The target is an (S)-ureidoglycine aminohydrolase cupin domain-containing protein from Arthrobacter.

Target sequence: MSTTTQLPAGTAVHPDSLELVHETVPAEAVASGSPTTGLYPLGSFAGVDLGVWEMTEGGMYDTEADEVFLVLSGSATVDFLARDGSVESTAELVPHTLMRLAAGTRTRWTVTRPLRKVYLTA

Starting binder: VSEAFERLARRALDMFFERYGVRGVLSAGEEEELFREARREFKALGVRDPHSMEVYLKKIYREFMRELARRRQ

The predicted pose of the binder on its target:
Amino acid sequence: MSTTTQLPAGTAVHPDSLELVHETVPAEAVASGSPTTGLYPLGSFAGVDLGVWEMTEGGMYDTEADEVFLVLSGSATVDFLARDGSVESTAELVPHTLMRLAAGTRTRWTVTRPLRKVYLTA
Amino acid sequence: VSEAFERLARRALDMFFERYGVRGVLSAGEEEELFREARREFKALGVRDPHSMEVYLKKIYREFMRELARRRQ
């Protein structure tokens, strides 16, 4: 990835107003509906990559990377899945939710209003 | 970090160096092959979202470049 939008020192970015280009969640990852996701990288700081991510209404399975995120808008739940696929726990995501995802965590996202978050990942 | 990531990173590095040896800069084709292999392995581990995949691919590339630099010294 040689082209990444940087967050220059002293320059404000307004993550809520960024236009994200979406792509369809692959069929094998869809848990429900027809969700899409968008990504807007903002570069790196101190070895940590940051950016903005968005998912539209629907469900998606994933195996997560190690990250911290802050929800800007939208609503969703995240189910944390055991190896056998059963739900071990569920977290509700609303604006201003701050959460850590550990690398390798298996999840099922269920978005009811398009969810936008700022993420940080090392 | 994830044990799954660490195992995959080690396997990819071992496979790559076994196949190509310790050489200078990778060609564009060799980099593409590395990413194709890594993407296949991460998909098998359940990485689905393009964002998650991008993060894992960047980490593998960074680990590979770090290891290559070590071997040049």

All structures here are computer models, and every effect on binding is predicted from them, not measured.

## Val1Leu and Asp49Ala

What happens with Val1Leu and Asp49Ala together? The binder's Val1 only grazes target Ala103, while its Asp49 hydrogen-bonds to target Thr37 and Trp53 and rests against Met60.

The variant ranks far worse, with no reliable placement on the target. Losing the polar side chain at 49 is the likelier cause, though neither swap is tested alone.

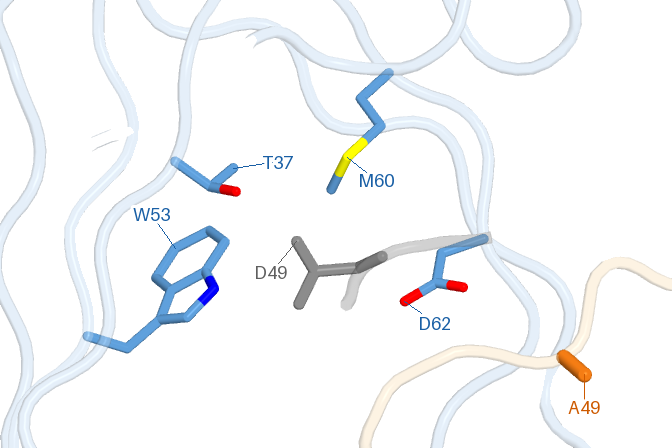
Asp49Ala overlaid on the baseline near target Thr37, Trp53, Met60 and Asp62, with the old side chain gray, the new one orange and target residues blue. Here and below, any dashes link polar atoms that lie close in one sampled model; some don't hold up in repeat predictions, and the text doesn't count them.

## Asp49Ser

How about Asp49Ser? Alongside its hydrogen bonds, the binder's aspartate holds a negative charge close to target Asp62.

The ranking hardly moves, so the baseline stays. Serine gives up target Thr37 and Trp53 but hydrogen-bonds to Asp62 without repelling it, plausibly an even trade.

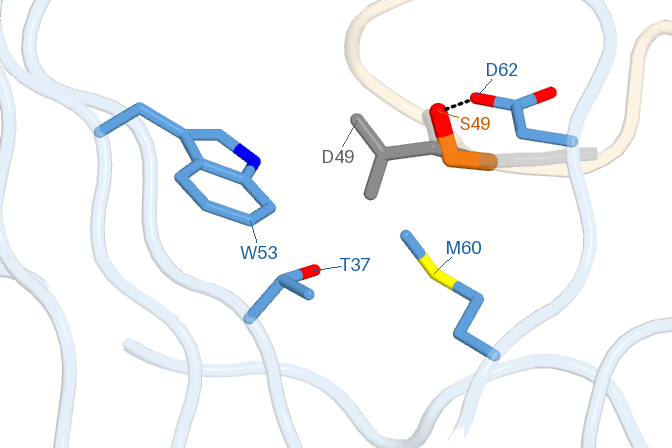
Asp49Ser beside target Thr37, Trp53, Met60 and Asp62.

## Arg48Tyr

What does Arg48Tyr do next door? This binder loop arginine lies against target Glu28, Ala29, Tyr61 and Asp62.

The swap is expected to help and joins the baseline. Tyrosine keeps the packing against Glu28, Ala29 and Tyr61 and a backbone hydrogen bond to Asp62. A rigid ring may suit this patch better than a flexible chain.

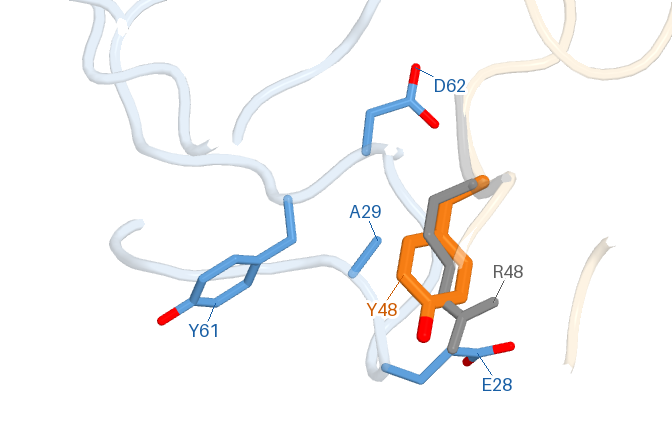
Arg48Tyr among target Glu28, Ala29, Tyr61 and Asp62.

## Val1Met

Does Val1Met matter at the binder's tip, where valine now touches target Gly104?

It ranks about the same and is not kept. Methionine finds no lasting partner, suggesting that the valine contact is worth little.

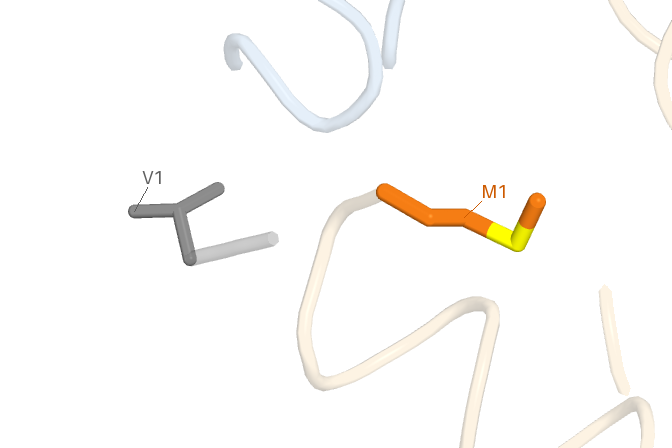
Val1Met with the old binder overlaid on the new pose and no target residue near enough to draw.

## Val1Asn

And if Val1Asn puts a polar group in place of that valine by target Gly104?

The effect is again neutral, and valine stays. Asparagine makes no stable contact, and a new one between binder Phe35 and target Met1 brings no evident benefit.

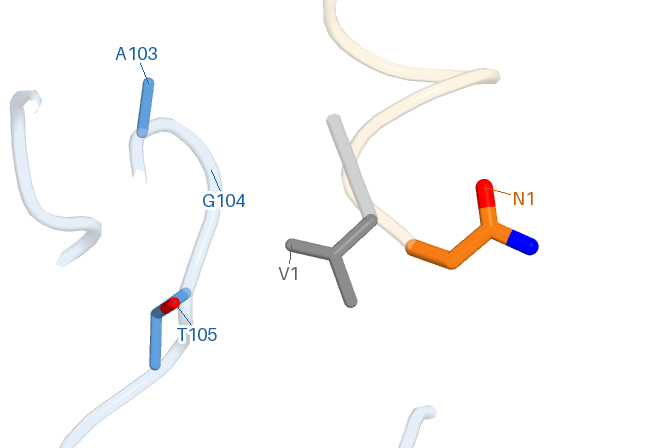
Val1Asn near target Ala103, Gly104 and Thr105.

## Lys43Arg, Asp49Thr and Pro50Gln

How do Lys43Arg, Asp49Thr and Pro50Gln fare together? Binder Lys43 forms a salt bridge with target Glu28, binder Asp49 still sits by target Asp62, and binder Pro50 skims target Glu23 and Thr37.

This variant ranks better and becomes the baseline. Arg43 keeps the bridge, Thr49 packs against target Trp53 and hydrogen-bonds to Asp62, and Gln50 reaches target Leu39. Less repulsion and added packing could both contribute, but no single swap can claim the gain.

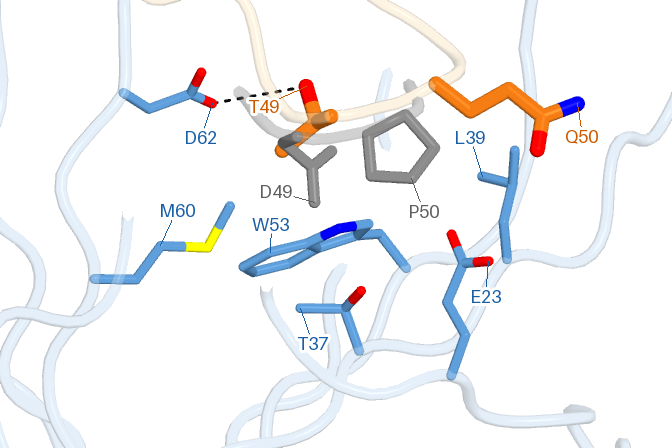
Asp49Thr and Pro50Gln with target Thr37, Leu39, Trp53 and Asp62.

## His51Asn, Val55Trp and Tyr56Asp

What comes of His51Asn, Val55Trp and Tyr56Asp in the binder's third helix? His51 nestles against target Leu39, Trp53 and Tyr119 and hydrogen-bonds to Glu67. Val55 touches target Ala65, Thr121 and Ala122, while Tyr56 bonds to the target backbone at Glu64 and Gly104.

The set is expected to hurt badly, and no dependable complex emerges. Lost rings, crowding by tryptophan and a new acid near Glu64 are all possible causes.

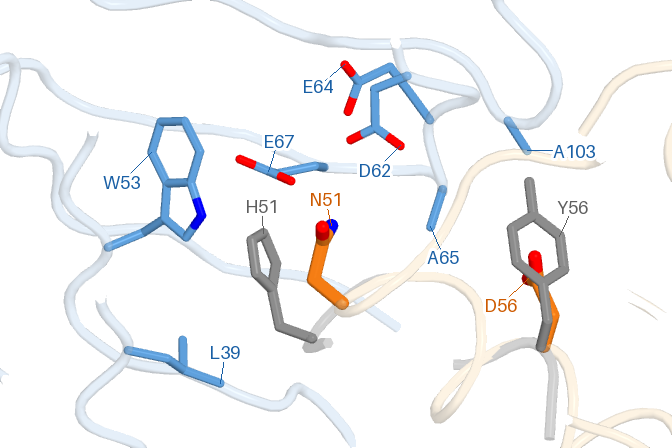
His51Asn and Tyr56Asp overlaid on the baseline near target Trp53, Glu64, Ala65 and Glu67.

## Tyr48Asn and His51Ile

What if Tyr48Asn and His51Ile replace the binder rings that lie against target Tyr61 and Trp53, respectively?

The pair ranks far worse, leaving the binder's position uncertain. Asparagine probably covers less surface than tyrosine, and isoleucine's side chain cannot hydrogen-bond to target Glu67.

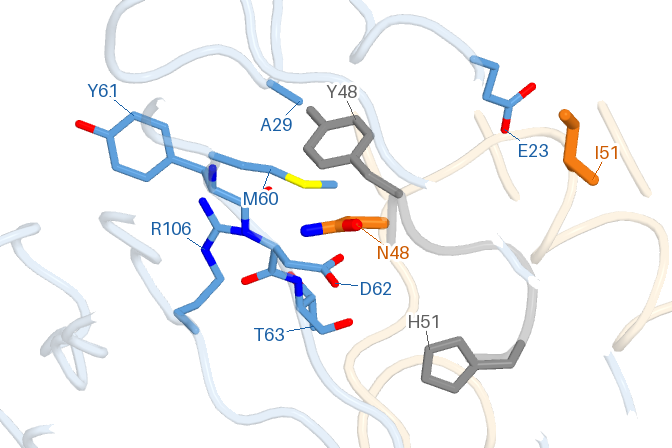
Tyr48Asn and His51Ile overlaid on the baseline, with target Ala29, Tyr61 and Asp62.

## Tyr48Arg and His51Glu

Do charged replacements, Tyr48Arg and His51Glu, behave differently at those same contacts?

They too rank far worse, without a convincing fit. Arginine at 48 is tolerated in the starting binder, so suspicion falls on Glu51, which would face the like charge of target Glu67.

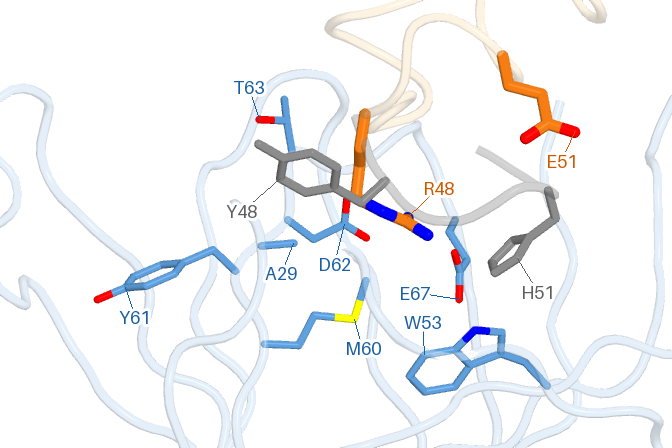
Tyr48Arg and His51Glu overlaid on the baseline near target Trp53, Tyr61 and Glu67.

## Arg43Lys

What does Arg43Lys do alone, given the binder arginine's salt bridge to target Glu28?

It is expected to hurt greatly, and the model settles on no clear arrangement. The contacts do not explain this, since lysine makes the same bridge in an earlier baseline.

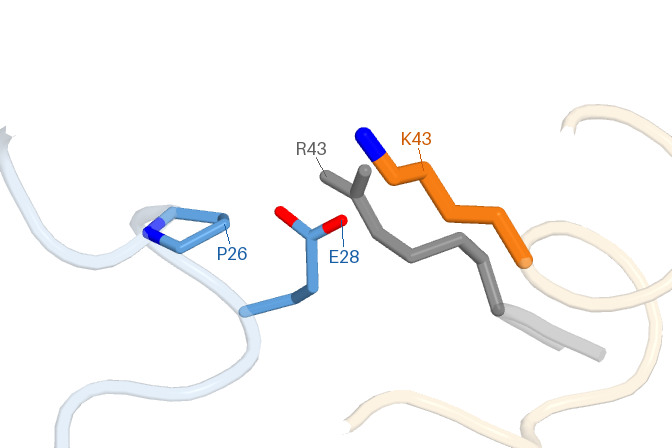
Arg43Lys overlaid on the baseline beside target Pro26 and Glu28.

## Ser2Thr and Val47Lys

Where do Ser2Thr and Val47Lys lead? Binder Ser2 has no regular partner at this stage, and binder Val47 leans on target Thr63.

The variant ranks far worse. The binder shifts: Thr2 hydrogen-bonds to target Glu28 and Lys47 to the backbone of Thr63, but Tyr48 loses its packing against target Tyr61 and Asp62. Disturbing that loop may cost more than the new bonds return.

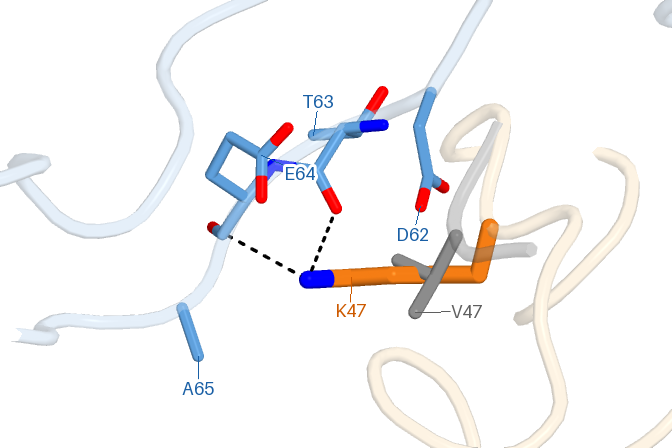
Val47Lys alongside target Asp62, Thr63, Glu64 and Ala65.

## Arg39Leu and Arg43Lys

What about pairing Arg39Leu with Arg43Lys in the binder's second helix? Arg39 makes no sustained target contact, while Arg43 bridges to target Glu28.

The pair ranks far better and is carried forward. Neither new side chain holds on to the target, but the binder repositions, its Ser2 bonding to target Glu28 and its Ala4 meeting target Pro26. Some contacts go, including binder Tyr48 against target Tyr61. Since Arg43Lys alone ranks far worse, the leucine makes the difference here, perhaps by changing how the binder's helices sit.

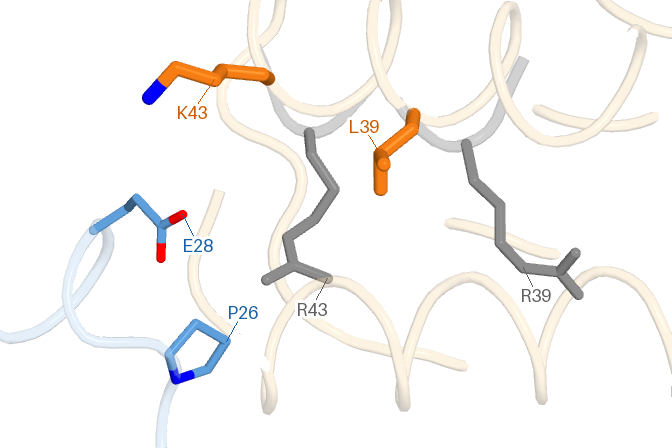
Arg39Leu and Arg43Lys with target Pro26 and Glu28.

## Ala4Tyr, Arg7Thr and Val47Tyr

How does this baseline take Ala4Tyr, Arg7Thr and Val47Tyr? Its Ala4 touches target Pro26, Arg7 forms a salt bridge with target Glu23, and Val47 meets target Thr63.

The combination is expected to hurt severely and yields no trustworthy pose. The tyrosines may be too bulky, and threonine cannot replace arginine's charge.

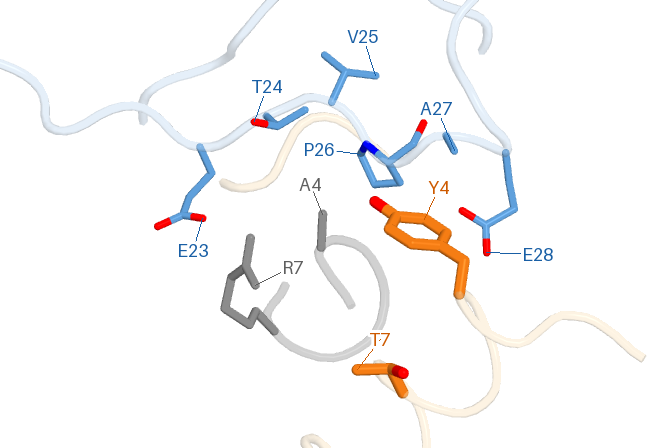
Ala4Tyr and Arg7Thr overlaid on the baseline along target Glu23 through Glu28.

## Glu54Gln

What follows when Glu54Gln neutralizes a binder acid lying near the target's negatively charged Asp49?

It ranks far worse, with no well-defined binding mode. Easing repulsion would ordinarily help, so the contacts leave this result unexplained.

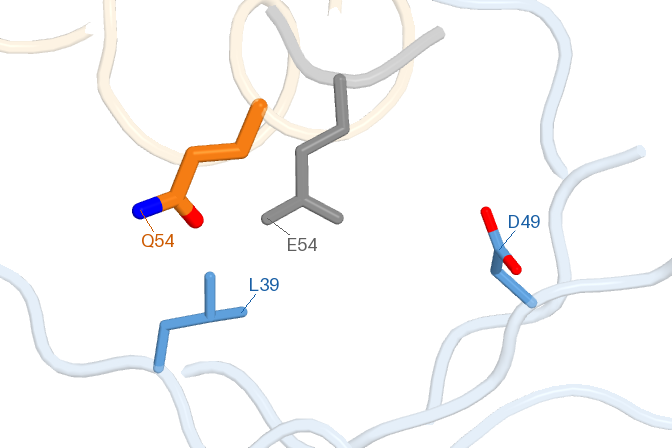
Glu54Gln near target Leu39 and Asp49.

## Ser2Asp

How does Ser2Asp play out, now that the binder's serine hydrogen-bonds to target Glu28 through both backbone and side chain?

The swap is expected to hurt a great deal, and the binder cannot be placed reliably. It likely trades a hydrogen-bond donor for a charge that Glu28 repels.

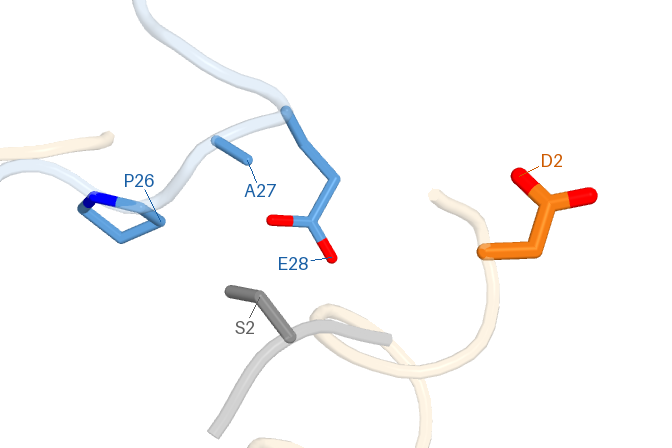
Ser2Asp overlaid on the baseline beside target Pro26, Ala27 and Glu28.

## Ser2Thr, Tyr48His and His51Phe

What of the similarly shaped replacements Ser2Thr, Tyr48His and His51Phe? Binder Ser2 and Tyr48 both contact target Glu28, and binder His51 bonds to target Glu67.

Together they rank far worse, with the docking unresolved. Phenylalanine keeps a ring at 51 but lacks histidine's hydrogen-bonding nitrogens, a plausible cause, though the other swaps may share the blame.

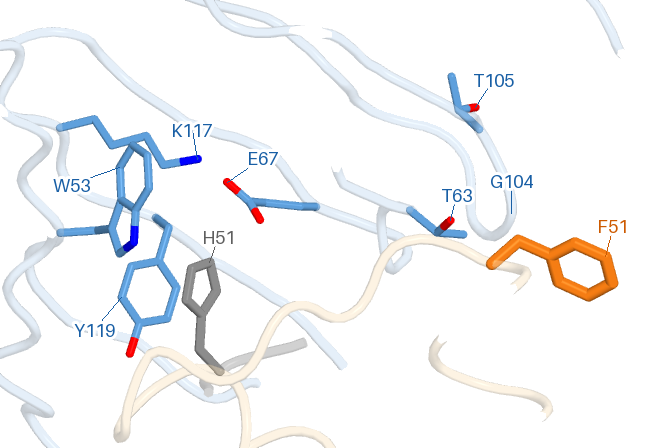
His51Phe overlaid on the baseline among target Trp53, Glu67, Lys117 and Tyr119.

## Val55Ile

Does the extra carbon of Val55Ile count where the binder's valine meets target Ala65, Thr121 and Ala122?

The ranking is essentially unchanged, and valine stays. Isoleucine touches the same residues, so the site seems to accept a little more bulk without rewarding it.

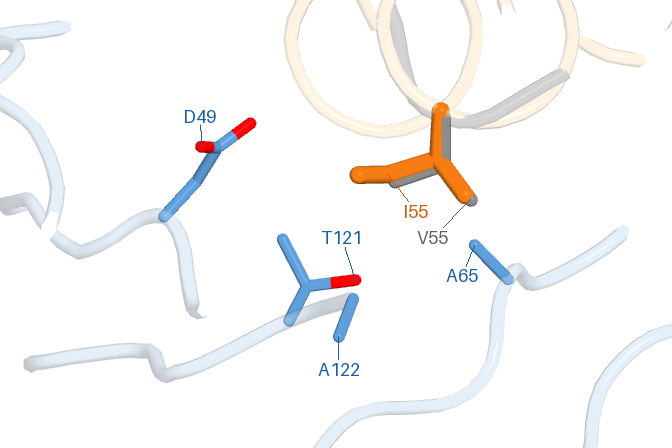
Val55Ile with target Asp49, Ala65, Thr121 and Ala122.

## What this target wants

The best design is the baseline set by the Arg39Leu and Arg43Lys variant. It ranks far better than the start, differing from it by Arg39Leu, Arg48Tyr, Asp49Thr and Pro50Gln.

Final binder: VSEAFERLARRALDMFFERYGVRGVLSAGEEEELFREALREFKALGVYTQHSMEVYLKKIYREFMRELARRRQ

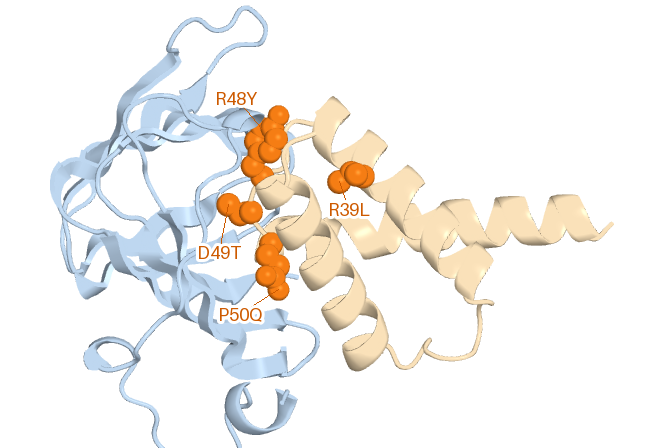
The final complex, with the target pale blue, the binder pale orange and side chains that differ from the start as orange spheres.

The predictions favor an interface built on binder positions 45 to 56, with backbone hydrogen bonds to target Asp62 and Thr63. They prefer tyrosine at 48 against target Glu28 and Ala29, and a small polar residue at 49, such as threonine, by target Trp53 and Asp62. In the third helix, the best models keep His51 bonded to target Glu67, a branched hydrophobic residue at 55, and Tyr56 reaching the target backbone.

Near the binder's N-terminus, the favored pose pairs Ser2 with target Glu28, Ala4 with target Pro26 and Arg7 with target Glu23. Binder Leu39 (alongside Lys43) and Glu54 are also preferred, for reasons the contacts do not show, while position 1 seems indifferent.

The predictions argue against acids facing target Glu28 or Glu67. Variants that replace binder His51, enlarge Val47 or leave position 49 nonpolar all rank far worse, although each also carries other swaps.